Substitutions at the interface between a minibinder and TsaE

The target was TsaE, a bacterial protein involved in the biosynthesis of the tRNA modification threonylcarbamoyladenosine.

Target sequence: MITSAKFSPDEICTDAAATRAHAARHLSLLSPGTILRLHGPLGAGKSEWVRGLAQALGVQGDIPSPTFTLCQPLLGGQLPLEHWDLYRLENARDWDSLGWPDCLITSGLVAVEWPERYPGEWPKNTLDLTLTPQPDGSRILSWR

Starting minibinder, 74 residues: MIRSVVTIFLLPKEDAEVTVEVEPENPDVRILSVEIEKKGRILIVRVTYSSRYARQAFHIEADEDKNTIRFIFQ

A model of the two together, with the target as the first chain:
Amino acid sequence: MITSAKFSPDEICTDAAATRAHAARHLSLLSPGTILRLHGPLGAGKSEWVRGLAQALGVQGDIPSPTFTLCQPLLGGQLPLEHWDLYRLENARDWDSLGWPDCLITSGLVAVEWPERYPGEWPKNTLDLTLTPQPDGSRILSWR
Amino acid sequence: MIRSVVTIFLLPKEDAEVTVEVEPENPDVRILSVEIEKKGRILIVRVTYSSRYARQAFHIEADEDKNTIRFIFQ
């Protein structure tokens, strides 16, 4: 079981590059099977953080998100990475169709945006990161 | 090396038609199978391929005018 209590204190990330660097610094602390729940409003930098994690893993090239992607695999790096965006999931039937959360990979890392859309229990190996935008355009990143 | 990648999409409605295309732009990549499963609004696409590279890059493009999803292996 992985706990979040050992991670660094709150950090201020002034821009996208700092947000990506934050993810890169924390990669070595994440083991295969870790699920990362990313909290924060639209524009808080959640996708940018995932991009930083993918880059630190060695994933090459642009990482575009098609309009209706629910889960995007980010492969080619040291570990498999899945990027989930649950923003549009509202219907209980959709969770059953997915087989959620059993459909999540255990051989690598899973990053999930809008995790609050799922009302049920999450696996034990789940960590929480909150991105809180500030009036000056920076964000505070807080592990829980 | 033979590998699979699974991408999952949430369609706007249950009867949405979407075309899936797979393009092996890199000549060292061979597409072995493309498996598509639709469960209501959930579209699950598994691409099985072989590559000489341990780290095989790909990206996904959407063409909304044609309702097409393309997997491009570079």
């Amino acid at each position: 079981m992985i706990t979040s209590a050992k991670f660094s204190p709150d950090e201020i990330c002034t821009d996208a590059a700092a947000t990506r660097a934050h993810a890169a610094r924390h990669l070595s602390l994440l083991s295969p099977g870790t699920i990362l729940r990313l909290h924060g409003p639209l524009g808080a930098g959640k996708s940018e953080w995932v991009r930083g994690l993918a880059q630190a893993l060695g994933v090459q090239g642009d990482i575009p998100s098609p309009t209706f992607t629910l889960c995007q695999p980010l492969l080619g790096g040291q570990l498999p990475l899945e990027h989930w965006d649950l923003y549009r999931l509202e219907n209980a039937r959709d969770w059953d169709s997915l087989g959620w959360p059993d459909c999540l990979i255990t051989s690598g890392l899973v990053a999930v945006e809008w995790p609050e859309r799922y009302p049920g229990e999450w696996p034990k190996n789940t960590l929480d990161l909150t991105l809180t935008p500030q009036p000056d355009g920076s964000r505070i990143l807080s592990w829980r | 090396m033979i590998r699979s990648v699974v991408t999952i999409f949430l369609l706007p409605k249950e009867d949405a038609e979407v075309t899936v295309e797979v393009e092996p732009e890199n000549p060292d990549v061979r597409i072995l199978s493309v498996e598509i499963e639709k469960k209501g609004r959930i579209l699950i696409v598994r691409v099985t391929y072989s590559s000489r590279y341990a780290r095989q890059a790909f990206h996904i493009e959407a063409d909304e005018d044609k309702n097409t999803i393309r997997f491009i292996f570079q």

The site on TsaE centred on the strand from Leu70 to Pro73, with Trp84, the helical residues Asp94, Ser97 and Leu98, and loops bearing Phe68, Leu75 and Arg88 nearby. The structures and binding outcomes described here were computed predictions, with no experimental measurements behind them. Each mutant was compared with its parent sequence, the best design at that point. All substitutions were in the binder.

1. The substitution p.Ile8Val shortened a first-strand residue that formed backbone hydrogen bonds with target Leu70 and Cys71 and also touched Trp84 and Leu98. Bearing it, the binder was predicted to bind with about unchanged strength, and the parent was retained. Valine lost only Leu98, suggesting that this contact was dispensable here.

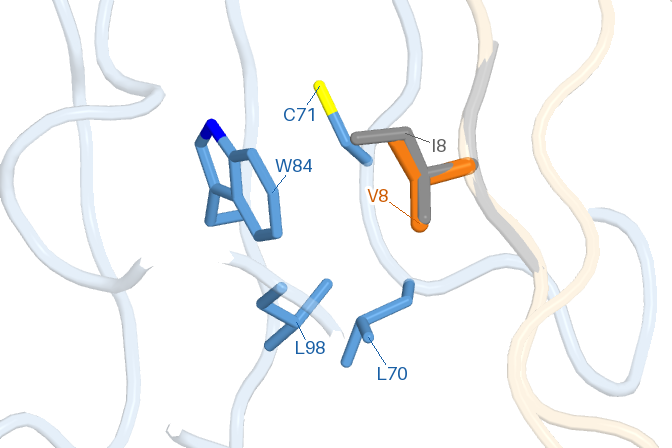
The p.Ile8Val substitution, with the old side chain in gray, the new in orange, and target Leu70, Cys71, Trp84 and Leu98 in blue. Only one of the repeated predictions is pictured each time, with dashes for its possible hydrogen bonds; the description keeps to bonds found in a majority of the models.

2. Next along the strand, p.Phe9Ser removed a ring that rested on target Phe68 and Thr69. Predicted affinity was compromised. The binder shifted so that Ser9 paired with the backbone of target Leu70 and Cys71, where its small side chain probably buried too little surface.

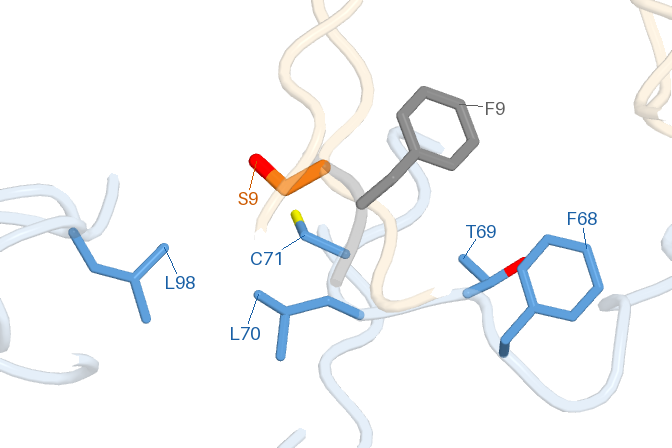
The p.Phe9Ser substitution beside target Phe68, Thr69, Leu70 and Cys71.

3. In a loop, p.Glu64Val replaced a residue hydrogen-bonded to target Thr67. Computed binding essentially stayed put, and the mutant was not kept. Valine met target Phe68 instead, perhaps offsetting the lost bond with nonpolar contact.

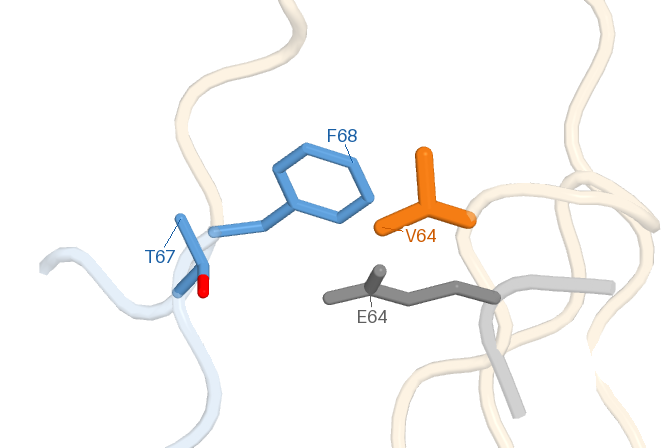
The p.Glu64Val substitution with target Thr67 and Phe68.

4. On the fifth strand, p.Phe58Trp enlarged a ring lying against target Pro73 and Leu75. The prediction was no appreciable change in binding, and the parent stood. Tryptophan kept only Pro73, but a shifted pose paired binder Phe9 with target Leu70, possibly in compensation.

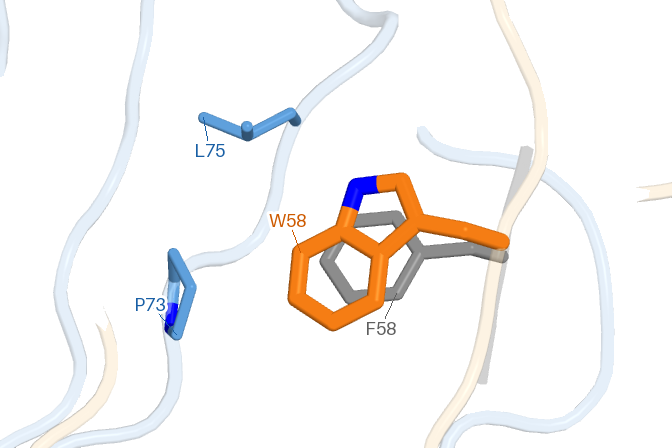
The p.Phe58Trp substitution with target Pro73 and Leu75.

5. The substitution p.Val5Pro altered a first-strand contact with target Pro73 and Leu75. With it in place, modelled binding was about the same as for the parent sequence, which was retained. Proline made no lasting contact, but the binder moved and its Val6 apparently took over at target Pro73.

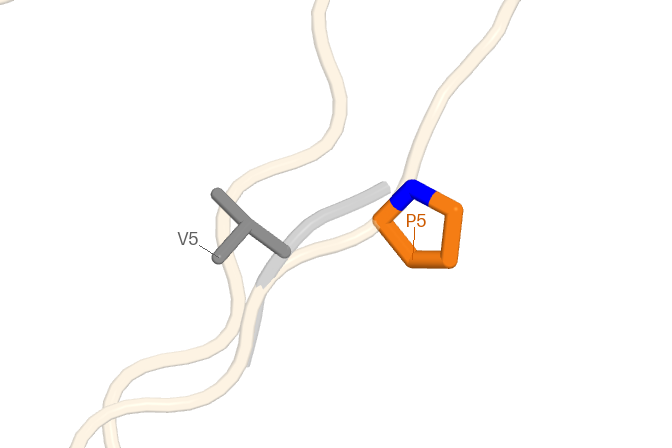
The p.Val5Pro substitution, with the old binder overlaid on the new pose and no target residue near enough to draw.

6. This mutant combined p.Lys39His, p.Ile42Phe and p.Phe58Trp. The old lysine had touched target Ser97, the isoleucine Ser97 and Leu98, and the phenylalanine Pro73 and Leu75. Bearing all three, the binder was predicted to bind less strongly. In a shifted pose, its His39 only grazed the target, Trp58 lost target Leu75, and Phe42 additionally reached target Leu70, Leu89 and Asp94. Since p.Phe58Trp alone had been neutral, the other substitutions or their combination were probably responsible.

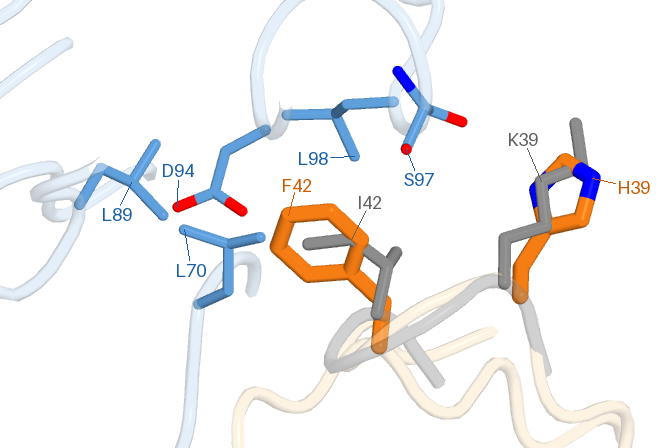
The p.Ile42Phe and p.Lys39His substitutions with target Leu70, Leu89, Asp94, Ser97 and Leu98.

7. Together, p.Thr7Tyr, p.Phe9Asp and p.Ile42Leu replaced residues touching, respectively, target Pro73, Phe68 with Thr69, and Ser97 with Leu98. Predicted affinity was severely compromised. The binder could not be placed reliably. A carboxylate near nonpolar surface was a plausible cause, although no substitution was tested alone.

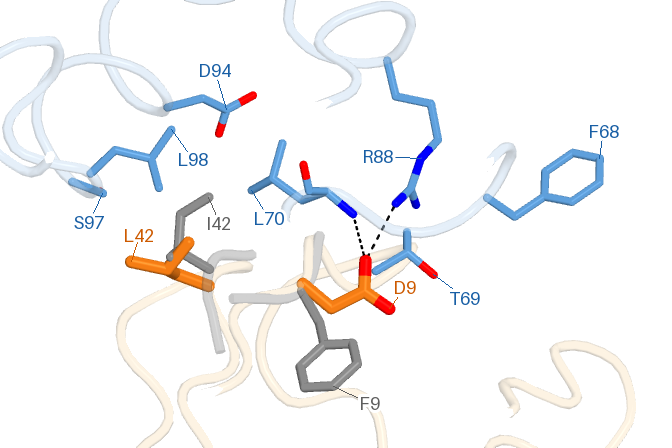
The p.Ile42Leu and p.Phe9Asp substitutions with target Phe68, Thr69, Ser97 and Leu98.

8. The substitutions p.Phe9Tyr, p.Phe58Met and p.Ala62Thr changed residues contacting, respectively, target Phe68 with Thr69, Pro73 with Leu75, and Pro66. Computed binding went up, and this mutant became the parent sequence. The first strand slid by one residue, so that binder Tyr9 paired with target Leu70 and Cys71 and lay against Trp84 and Leu98, while binder Val6 and Ile8 covered target Pro73. Met58 kept target Leu75, and Thr62 added target Phe68. Earlier mutants had shifted similarly without benefit, so seating a ring in this hydrophobic patch may have mattered, though the gain belonged to the three substitutions jointly.

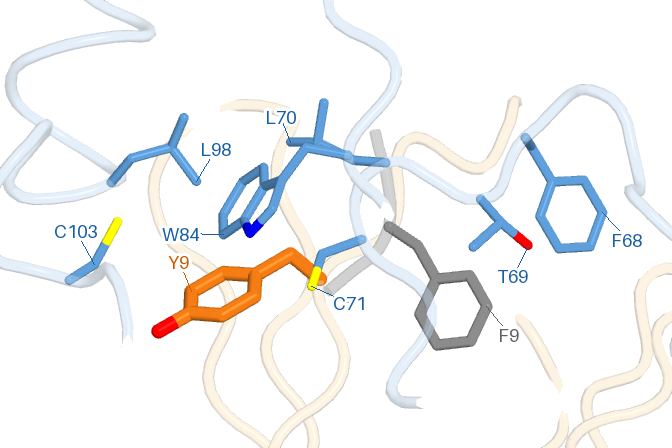
The p.Phe9Tyr substitution with target Phe68, Leu70, Cys71, Trp84 and Leu98.

9. The substitution p.Tyr9Met removed the ring from target Leu70, Cys71, Trp84 and Leu98. The prediction was a worse binder. The strand slipped back towards its original alignment, leaving Met9 on target Phe68 and Thr69, which suggested that tyrosine helped hold the new register.

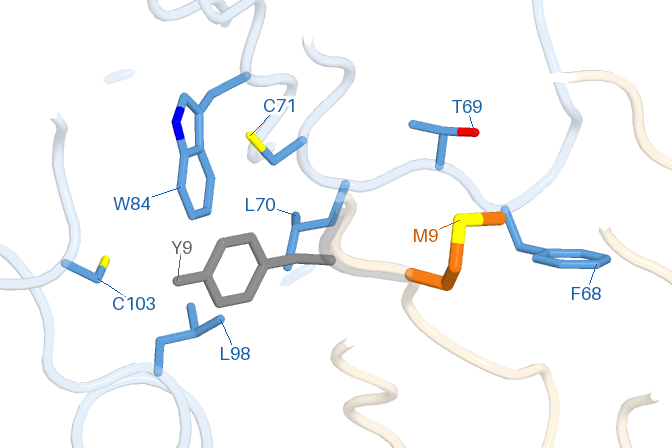
The p.Tyr9Met substitution with target Phe68, Thr69, Trp84 and Leu98.

10. This mutant carried p.Leu10Val, p.Arg41Tyr and p.Arg55Leu. The leucine had touched target Phe68 and Thr69. In the binder's loops, Arg41 had formed a salt bridge with target Asp94 and a hydrogen bond to the backbone of target Arg88, while Arg55 had met target Gly77 and Gln78. With these substitutions in place, modelled binding was far weaker than for the parent sequence. Both loop positions disengaged and the strand slid back, pairing Val10 with target Phe68. The lost polar bonds probably contributed, but their effect was not isolated.

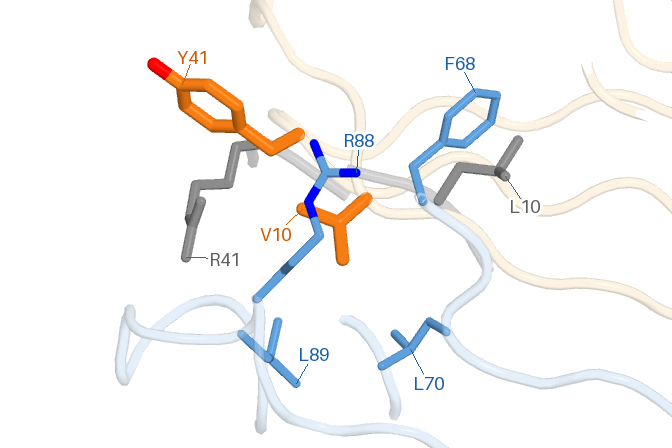
The p.Leu10Val and p.Arg41Tyr substitutions with target Phe68, Leu70, Arg88 and Leu89, the old binder overlaid on the new pose.

11. On the fifth strand, p.His59Arg replaced a residue resting on target Ile63. Bearing this substitution, the binder was predicted to bind more strongly, and it became the parent sequence. Arginine found no stable partner on the target, and binder Glu64 lost its hydrogen bond to target Thr67, so the contacts did not explain the gain.

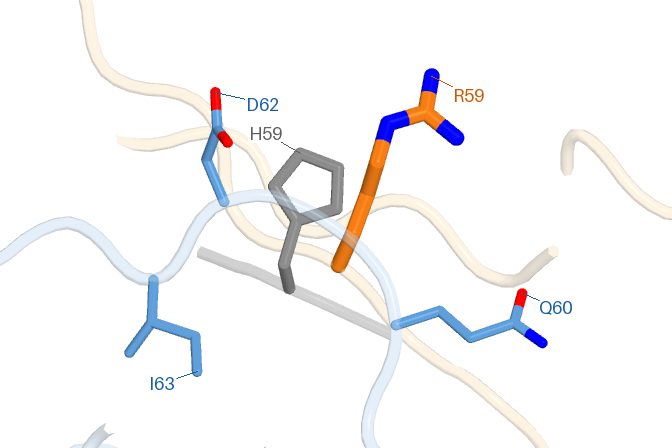
The p.His59Arg substitution with target Gln60, Asp62 and Ile63.

12. The substitutions p.Ile8Val, p.Ala57Pro and p.Ile60Val came together. Binder Ile8 had touched target Pro73, Ala57 had brushed target Leu75 and Gly76, and Ile60 had lain against target Pro64 and Gln72. Predicted affinity was compromised. Both valines contacted target Pro73, Val60 made a backbone hydrogen bond to target Gln72, and Pro57 grazed target Gly76. Binder Ile69 left target Phe68, one possible source of the loss.

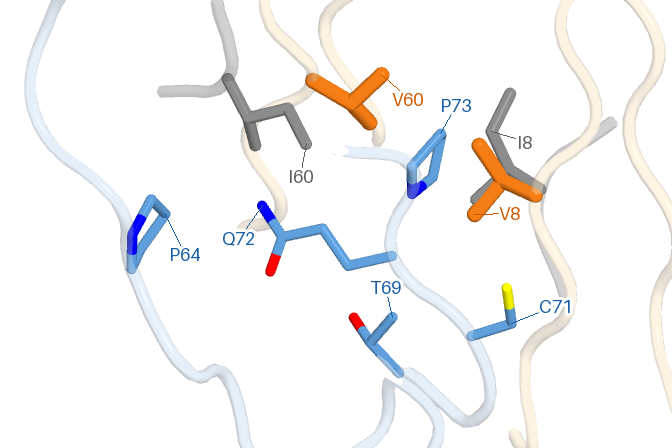
The p.Ile60Val and p.Ile8Val substitutions with target Pro64, Gln72 and Pro73.

13. Alone, p.Ala57Pro changed the loop residue that lightly touched target Leu75 and Gly76. Computed binding went down sharply. Proline held no contact, and the first strand reverted towards its original register, perhaps because the constrained loop no longer suited the parent's pose.

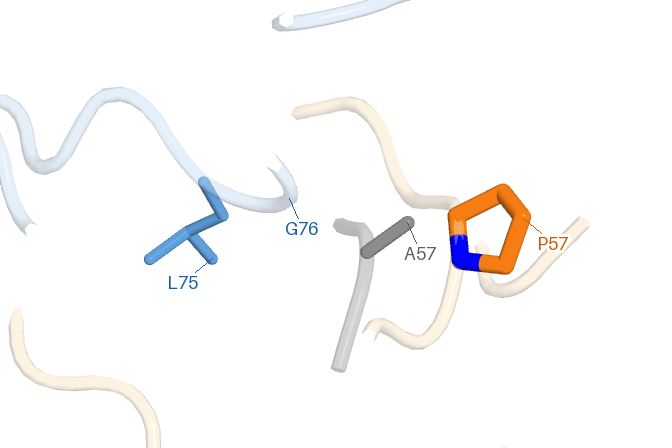
The p.Ala57Pro substitution with target Leu75 and Gly76.

14. The single substitution p.Ile8Val recurred, now at a residue lying on target Pro73. The prediction was a worse binder. Valine kept that contact, but binder Ile69 lost target Phe68, even as Ile60 gained a backbone hydrogen bond to target Gln72. The contrast with the first mutant probably reflected the different surroundings of position 8 in the new register.

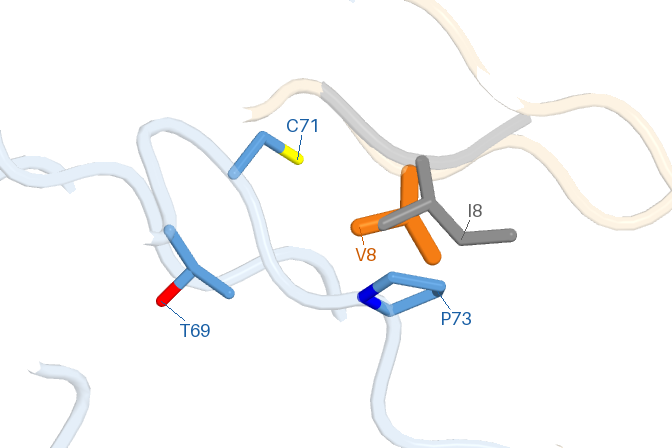
The p.Ile8Val substitution with target Thr69, Cys71 and Pro73.

15. On the fifth strand, p.Ile60Val trimmed the side chain contacting target Pro64 and Gln72. With it in place, modelled binding was far weaker than for the parent sequence. Valine scarcely reached either residue and the pose shifted, suggesting that isoleucine had braced the interface. Both this substitution and p.Ala57Pro cost more alone than did the twelfth mutant, which held its pose, so their effects were not additive.

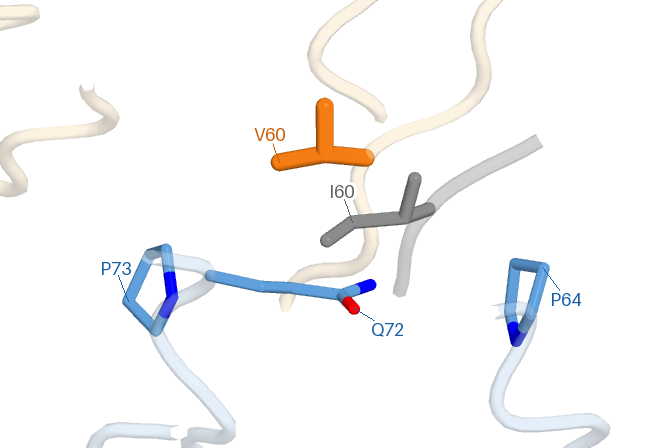
The p.Ile60Val substitution with target Pro64, Gln72 and Pro73.

16. At the C terminus, p.Gln74Leu replaced a residue in marginal contact with target Gln60. Predicted affinity was compromised. Leucine made no persistent contact, a difference too small to explain the result clearly.

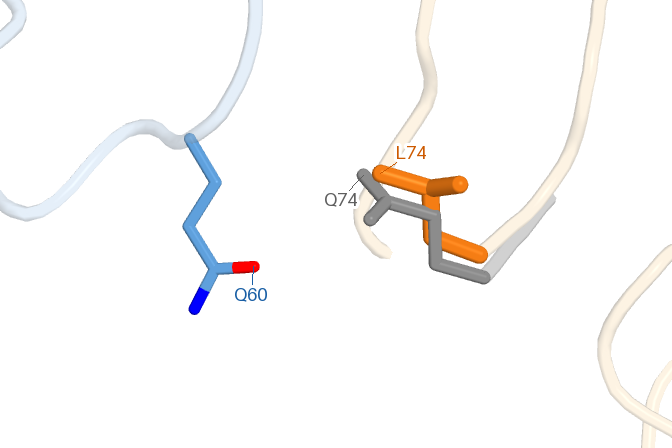
The p.Gln74Leu substitution with target Gln60.

17. The substitution p.Lys13Pro altered a loop residue that skimmed target Thr67 and Arg88. Computed binding stayed roughly level, and the parent was retained. Proline lost these faint contacts, which had probably mattered little, while binder Glu64 regained its hydrogen bond to target Thr67.

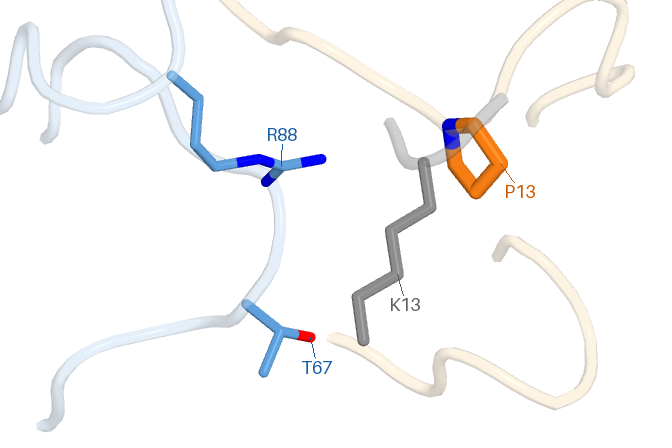
The p.Lys13Pro substitution with target Thr67 and Arg88.

The best design was the eleventh mutant, carrying p.Phe9Tyr, p.Phe58Met, p.His59Arg and p.Ala62Thr. It was predicted to bind far better than the starting design, through a confidently modelled interface.

Final sequence: MIRSVVTIYLLPKEDAEVTVEVEPENPDVRILSVEIEKKGRILIVRVTYSSRYARQAMRIETDEDKNTIRFIFQ

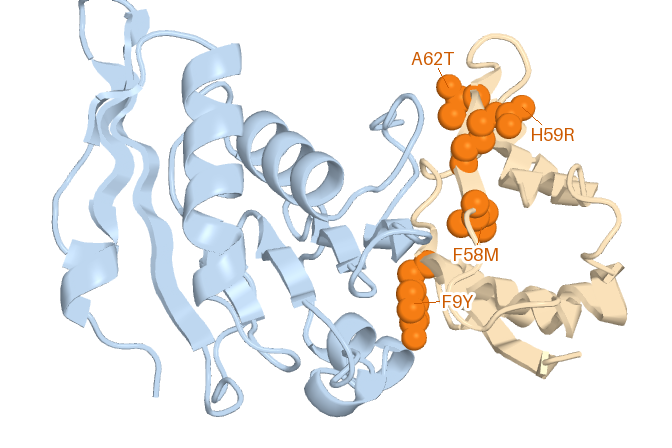
The final complex, with the target in pale blue, the binder in pale orange, and side chains differing from the start as orange spheres.

Overall, the predictions favored a binder strand paired with target Leu70 and Cys71, with an aromatic Tyr9 against target Trp84 and Leu98. Aliphatic binder residues flanked it: Val6 and Ile8 covered target Pro73, and Leu11 made backbone hydrogen bonds with target Phe68 and Arg88. The preferred design also placed hydrophobic Ile42 on target Leu70 and Leu98, Met58 on target Leu75, Ile60 on target Pro64 and Gln72, and Ile69 on target Phe68, with positively charged Arg41 opposite target Asp94. Binder Arg59 and Gln74 were favored for reasons the contacts left unclear. In this pose, the predictions disfavored methionine at binder position 9, shortening Ile8 or Ile60, proline at position 57, and the combination that removed Arg41 and Arg55. Every mutant that returned the first strand towards its original register was predicted to bind more weakly.